Biochemist: Which surface does our 85-residue minibinder cover on its target, a Sel1 repeat-containing protein from Pseudomonadaceae?

The target sequence is: MHDITDTESVIREAERLLDEGDPQVARSILAPYVAQRVPAALFLYSSVSAPGEGIEAFERRSFEMLSEAAELGYAPAITALAKCFDTGDRVEQDCQRAAILFEQAAACGHPQAKLYHGLNLFYGSNGIRADRKEAIRLLQEAAAEGVQDERTSLS

The starting binder is: MLTKENLEALKELLKGDPEMLASLIKRLEKEQKKFNKKKAYGLQELINKKFAEFVEKFKGKKIDPSDVHKFVKDIVDIVLSYPNQ

The predicted pose of the binder on its target:
């Protein structure tokens, strides 16, 4: 029986479909897994508009589903939720809460969260005590995992 | 971030959907207020590039709420990644 591998391959296919600009097909194949509250499916589905959905309804639903995926411990969702608090996206801005979430997602190994937590450690930002040695280590890990910092490419 | 040139490009892209245009402008203005002190040479060029990419990607295509949300988030990510100076 291959139910676990079936779930993983559907998640990968949905990611591919979203990257290639076929969001409604991705939404369709994710729907059964959203019904089962699969965290990766909740996260990916949260990013796709439903037919006829207005922008306010989209923002509310997408944040609720993102929050659910993050509560279930899905590191990409924790990172995305941290970015919501960091910027005030669909919630009141709270950069200190964002920093805690970035730290949590980085501890789970999420490469983009390593970048953001590393920057907080480098500068001592958002309530994080500065620690440049740890910052450099995390930033190097993020870079080795393919996360690029466009800020350092100023050309 | 919301230069005259970028605004005119958005107006042309979304001329058939004035409510979506208004919503996008409102969201960009909100983000611009948060980051109005972050003015560095090179940042606006990265933002301009993202606007051009968005316009080219969606030229002649339907633009959904999720597309608008992602575009605004991509702009914010560029700003947040840019060093203060």

Structural biologist: A patch of helices and loops mixing hydrophobic and charged side chains. All structures and binding outcomes here are computed, not measured. Binder helix 4 sets Pro65, Ser66, Val68 and His69 against the region around target Val48, Ser49, Ile55 and Phe58. Binder helix 2 also covers Ile55, and its Arg27 forms a salt bridge with target Glu59. Each variant is built on and compared with the incumbent, the best design so far.

Biochemist: Would Lys30Asn with Ser66Val disrupt binding?

Structural biologist: Yes, predicted binding falls sharply. Binder Ser66 hydrogen-bonds to target Ser49, while Lys30 in binder helix 2 has no steady partner. The variant has no reliable pose, but valine's lack of a polar group may matter.

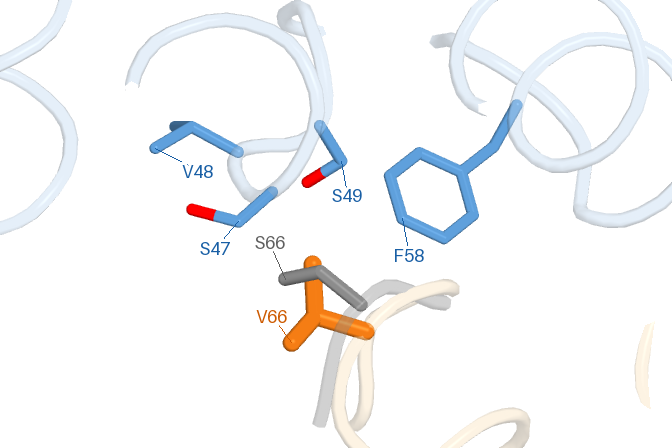
Ser66Val, with the old side chain gray, the new one orange, and target Ser47, Val48, Ser49 and Phe58 blue. The close-ups each come from a single predicted structure, whose polar contacts are dashed; the text goes by what most predictions agree on, which may be fewer bonds.

Biochemist: Does Asp77Gln with Tyr82Asp leave binding unchanged?

Structural biologist: No, computed binding goes far down. Asp77 in binder helix 4 grazes target Lys83, and the binder's loop residue Tyr82 makes no lasting contact. Losing a negative charge near that lysine could hurt, though the new pose is too uncertain to tell.

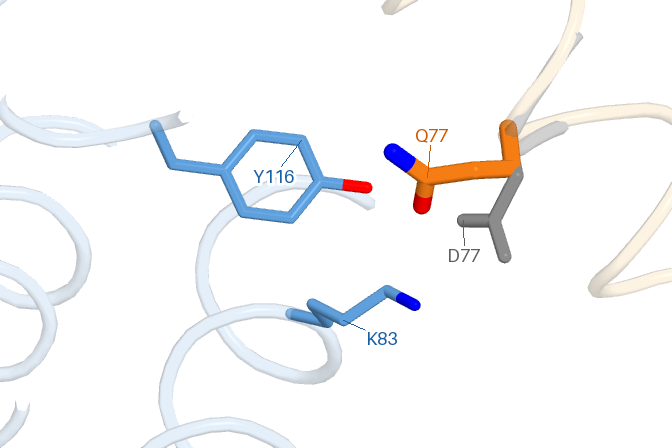
Asp77Gln overlaid on the incumbent's pose, near target Lys83 and Tyr116.

Biochemist: Could you say whether Lys34Leu with Leu80Phe is favourable?

Structural biologist: It is predicted to be neutral, so the incumbent stays. Binder helix 2 loses Lys34's hydrogen bond to the backbone of target Thr87. In helix 4, Phe80 rests against target Asp86 and Tyr116, whereas leucine only brushes Thr87 and Arg151. The loss and gain may cancel.

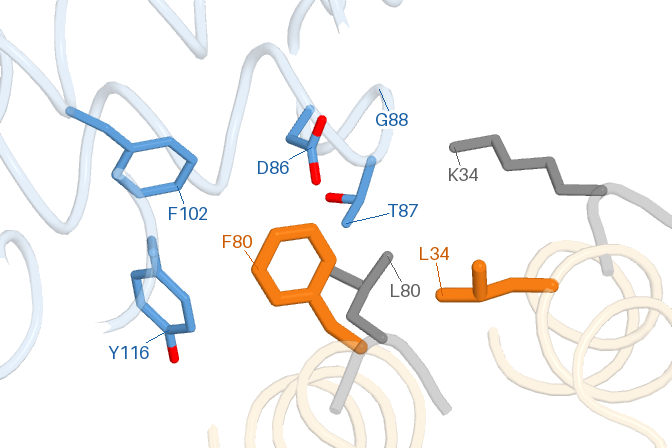
Leu80Phe and Lys34Leu, with target Asp86, Thr87 and Tyr116.

Biochemist: Would Pro65Thr with Tyr82Lys disrupt binding?

Structural biologist: Yes, severely in the prediction, leaving no dependable pose. Pro65, at the start of binder helix 4, nestles against target Gly54, Ile55 and Phe58. Its compact, nonpolar ring probably suits that patch, but the substitution at binder Tyr82 may share the blame.

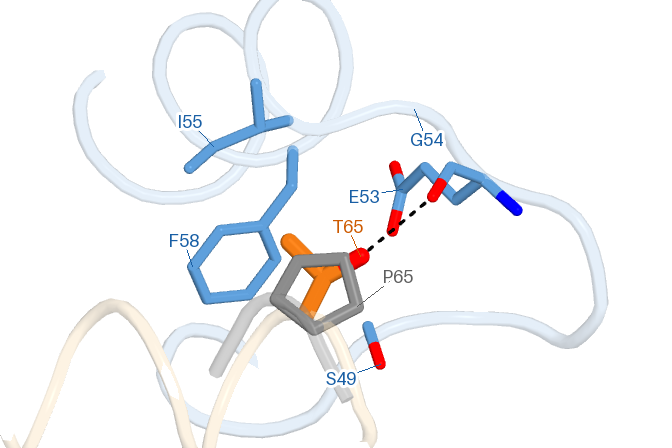
Pro65Thr beside target Gly54, Ile55 and Phe58.

Biochemist: Is binding unchanged by Ser66Asn with Tyr82Trp?

Structural biologist: No, modelled binding goes down. Binder Ser66 fits among target Val48, Ser49 and Phe58. Asparagine can also make hydrogen bonds, and without a trustworthy pose I cannot separate its effect from that of the bulky tryptophan.

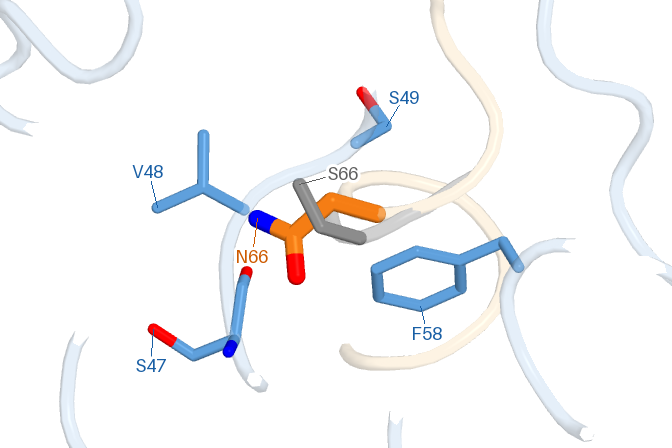
Ser66Asn beside target Val48, Ser49 and Phe58.

Biochemist: Is Asp77Lys with Pro83Glu a favourable change?

Structural biologist: No, it is predicted to be very unfavourable. Binder Lys77 would put a positive charge near target Lys83, while replacing Pro83, which has no steady target contact, might loosen the binder's loop. Both are inferences, since the variant's placement is uncertain.

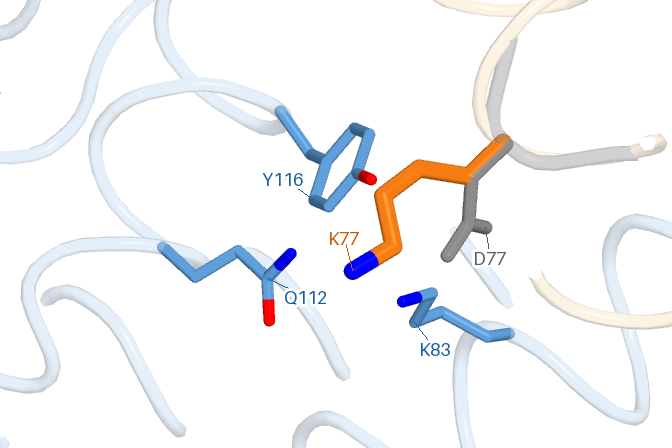
Asp77Lys overlaid on the incumbent's pose, near target Lys83, Gln112 and Tyr116.

Biochemist: Would Pro65Leu with Leu80Asp disrupt binding?

Structural biologist: Yes, expected binding is much weaker, and no clear pose emerges. Leucine may fit target Ile55 and Phe58 less neatly than proline, and aspartate puts a charge where the binder has a hydrophobic side chain close to target Thr87.

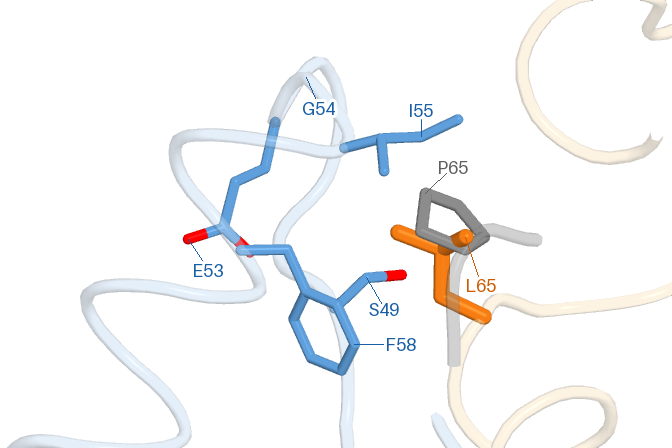
Pro65Leu beside target Gly54, Ile55 and Phe58.

Biochemist: Does Lys30Trp with Ile78Tyr leave binding as it is?

Structural biologist: No, predicted binding declines. Neither Lys30 in binder helix 2 nor Ile78 in helix 4 steadily touches the target, and the variant cannot be placed reliably, so the contacts don't explain this.

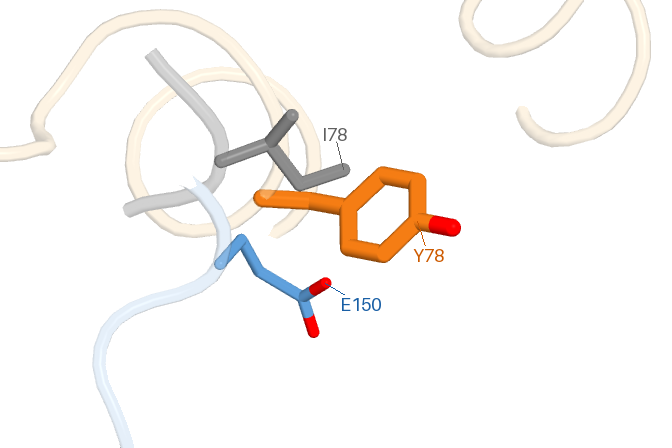
Ile78Tyr, with target Glu150.

Biochemist: Is Ser66Lys with Tyr82Lys favourable?

Structural biologist: No, predicted binding is far worse, with no reliable pose. A long, charged lysine probably fits poorly where binder Ser66 meets target Val48, Ser49 and Phe58, though binder Tyr82 changes too.

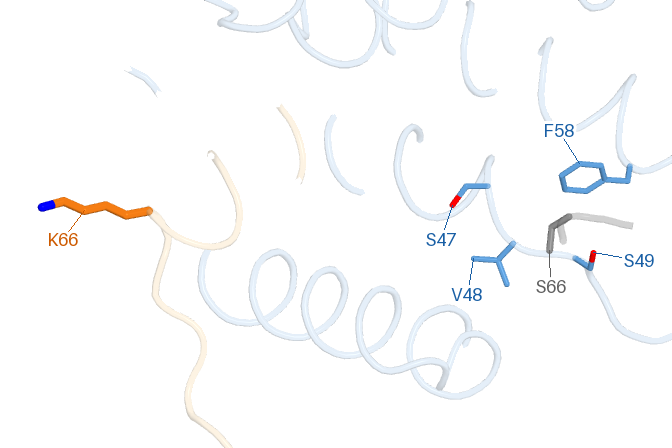
Ser66Lys overlaid on the incumbent's pose, near target Val48, Ser49 and Phe58.

Biochemist: Would Lys37Glu with Leu46Asp disrupt binding?

Structural biologist: No, it greatly enhances predicted binding, and both substitutions enter the new incumbent. Neither old side chain has a lasting target contact. Now Glu37 in binder helix 2 just reaches target Gln93, while Asp46 in helix 3 still has no partner.

The pose shifts, however. Binder Ser23 gains a hydrogen bond to target Glu59, and binder Arg27 adds a salt bridge to target Asp89, though it also nears the positive Arg90. Arg27 leaves target Ile55, and binder Lys34 and Asp64 lose their holds on target Thr87 and Ser49. The benefit may come from this reseating, but neither substitution can be credited alone.

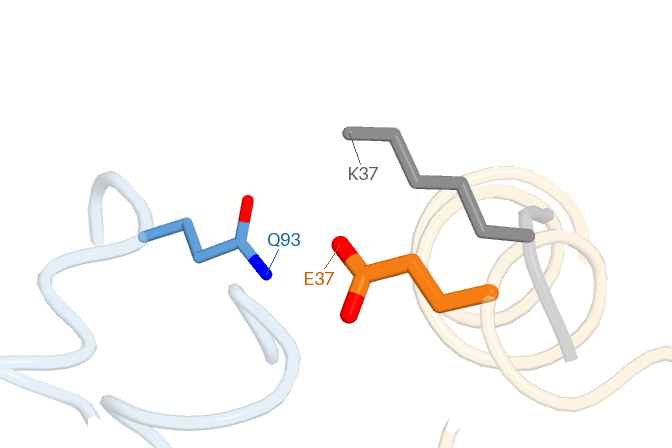
Lys37Glu near target Gln93, with the old binder overlaid on the new pose.

Biochemist: Does Arg27Tyr with Asn84Tyr leave binding unchanged?

Structural biologist: No, computed binding drops steeply and the pose becomes uncertain. Tyrosine cannot replace binder Arg27's salt bridges to target Glu59 and Asp89. That may contribute, though the binder's loop residue Asn84, which only skims target Arg151, changes as well.

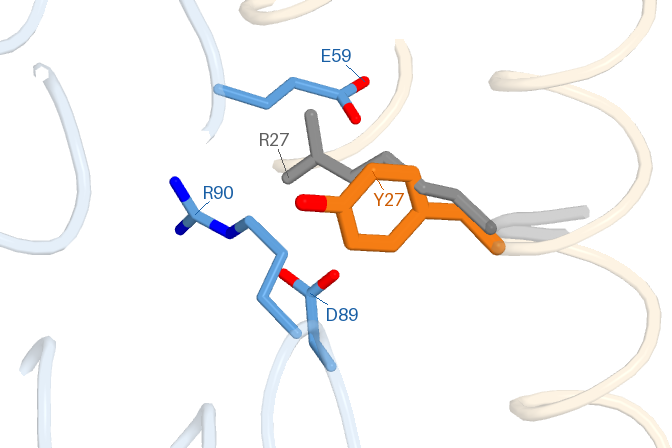
Arg27Tyr overlaid on the incumbent's pose, near target Glu59, Asp89 and Arg90.

Biochemist: Could you say whether Leu80Phe with Ser81Glu is favourable?

Structural biologist: It is predicted to be unfavourable. Binder position 80 moves from target Lys83 and Tyr116 to Asp86 and Thr87, while Glu81 in binder helix 4 forms a salt bridge with that lysine and a hydrogen bond with the tyrosine, which serine only grazes. The pose shifts, breaking binder Ser23's bond to target Glu59 and binder Arg27's bridge to target Asp89, which may outweigh the gains.

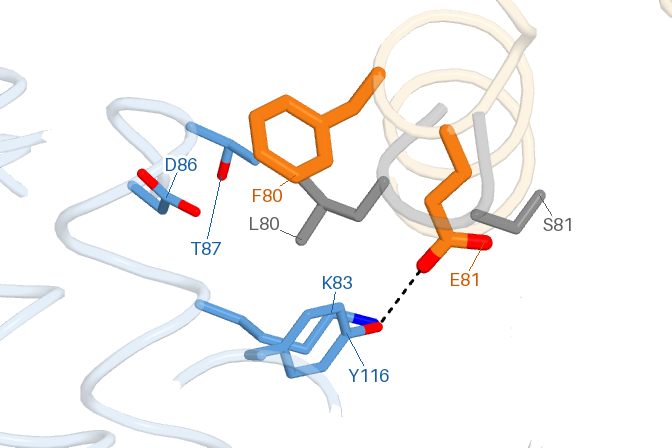
Leu80Phe and Ser81Glu, with target Lys83, Asp86, Thr87 and Tyr116.

Biochemist: Would Glu19Asn with Glu31Val disrupt binding?

Structural biologist: No, modelled binding improves greatly, and both substitutions carry forward. These glutamates in binder helix 2 lie near target Glu56 and Asp89 respectively, so removing their charges plausibly relieves repulsion, although the replacements only graze target Ile55 and Thr87. Binder Lys30, Lys34 and Val76 gain contacts with target Gly88, Asp86 and Thr87, while hydrogen bonds from binder Glu31 and Lys33 are lost.

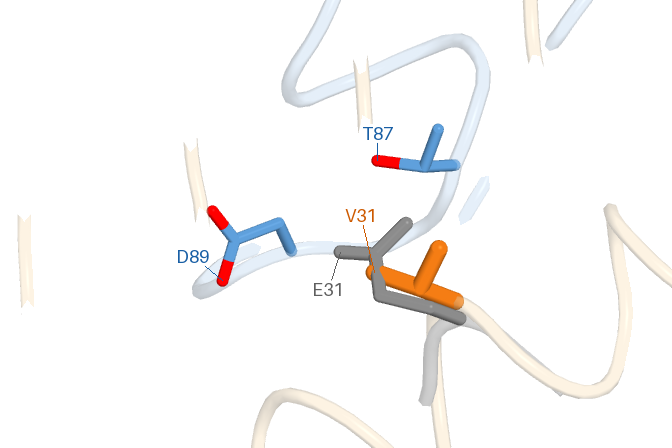
Glu31Val beside target Thr87 and Asp89.

Biochemist: Is binding unchanged by Lys34Gln with Tyr82Leu?

Structural biologist: No, expected binding weakens. Binder Gln34 keeps the hydrogen bond to target Asp86's backbone and adds one to Gln93, but loses the salt bridge to Asp86. Binder Leu82 gives up tyrosine's packing against target Glu150. New contacts from binder Pro83 and Asn84 apparently don't compensate.

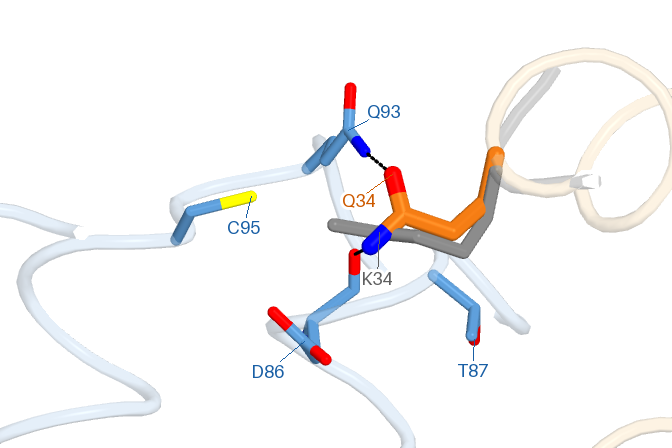
Lys34Gln beside target Asp86, Thr87 and Gln93.

Biochemist: Is Val31Asp with Leu80Asp a favourable change?

Structural biologist: No, computed binding falls heavily. Neither aspartate holds a target contact, and binder Leu80's packing against target Lys83, Thr87 and Tyr116 disappears. Binder Asp31 may also revive repulsion from target Asp89, which loses its bridge to binder Arg27.

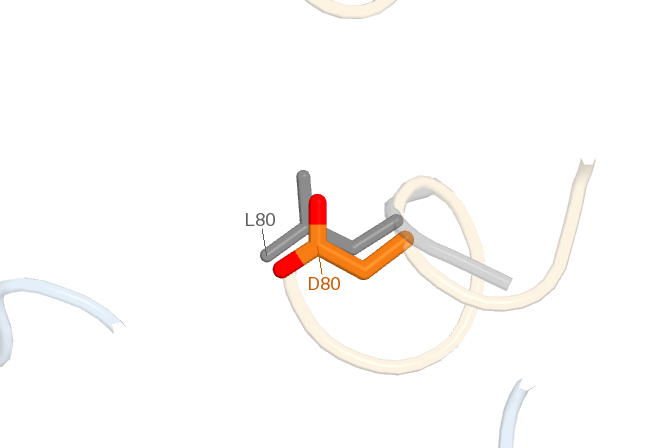
Leu80Asp, with the old binder overlaid on the new pose and no target residue close enough to draw.

Biochemist: Would Met20Phe with Ser66Asn disrupt binding?

Structural biologist: No, predicted binding looks undisturbed, and neither is kept. Binder Asn66 preserves the hydrogen bonds to target Ser49 but loses Phe58. Phe20 in binder helix 2 meets target Ile55 more fully than methionine, perhaps offsetting that loss.

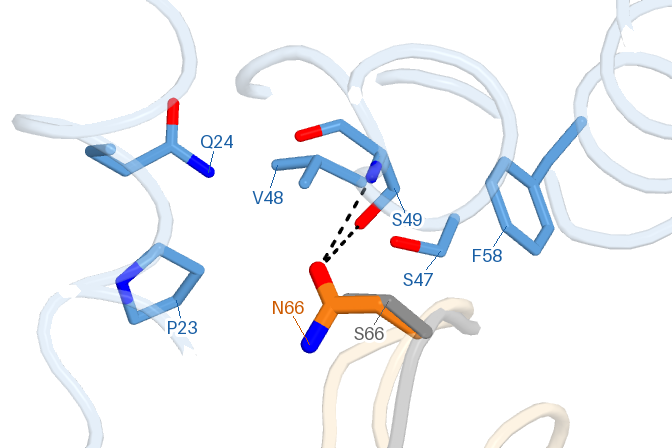
Ser66Asn among target Ser47, Val48, Ser49 and Phe58.

Biochemist: Does Asp64Ser with Ser81Glu leave binding unchanged?

Structural biologist: Yes, about unchanged in the prediction, and the incumbent stays. Binder loop position 64 only brushes target Ser49 either way. Binder Glu81 trades a backbone hydrogen bond with target Glu150 for one with Thr152 and a salt bridge with Arg151, while binder Ser66 slips off target Phe58.

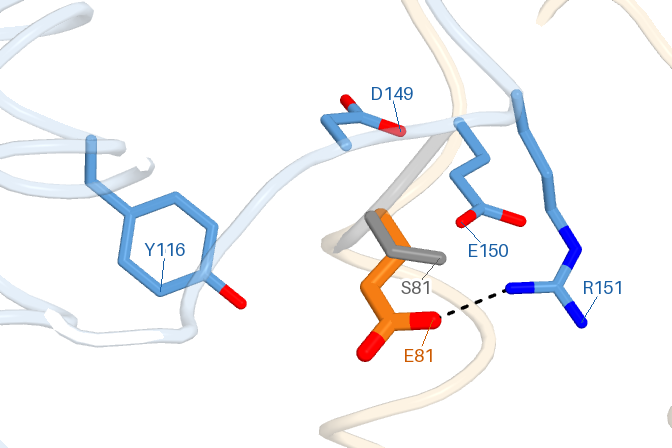
Ser81Glu near target Tyr116, Glu150 and Arg151.

Biochemist: Is Lys30Gly with Ser66Glu favourable?

Structural biologist: No, modelled binding goes far down, with no dependable pose. Glutamate may be too long and charged for the site by target Ser49 and Phe58. Glycine removes the side chain lying against target Gly88 and could destabilize binder helix 2.

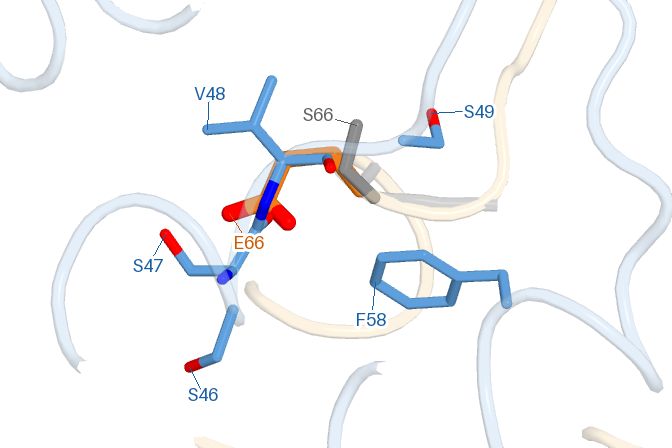
Ser66Glu overlaid on the incumbent's pose, near target Val48, Ser49 and Phe58.

Biochemist: Which design comes out best overall?

Structural biologist: The one carrying Glu19Asn, Glu31Val, Lys37Glu and Leu46Asp, predicted to bind far better than the start: MLTKENLEALKELLKGDPNMLASLIKRLEKVQKKFNEKKAYGLQEDINKKFAEFVEKFKGKKIDPSDVHKFVKDIVDIVLSYPNQ

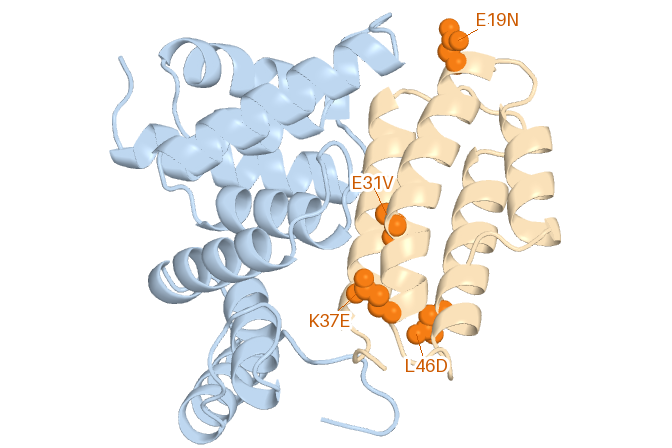
The final complex, with the target pale blue, the binder pale orange and side chains differing from the start as orange spheres.

Biochemist: What does this target want from a binder?

Structural biologist: The predictions favour compact Pro65 and small, polar Ser66 against target Ser49, Ile55 and Phe58, with asparagine tolerated at 66 in one pairing. Further along binder helix 4, they favour acidic Asp77 opposite target Lys83 and hydrophobic Leu80 against target Thr87 and Tyr116, followed by the binder's Tyr82. On binder helix 2, they favour polar Ser23 and positive Arg27 and Lys34 facing target Glu59, Asp89 and Asp86, with uncharged residues at 19 and 31.

They argue against replacing binder Pro65, Arg27 or Tyr82, against valine or a charge at 66, and against aspartate at 31 or 80. Because the substitutions come in pairs, each single-position preference remains an inference.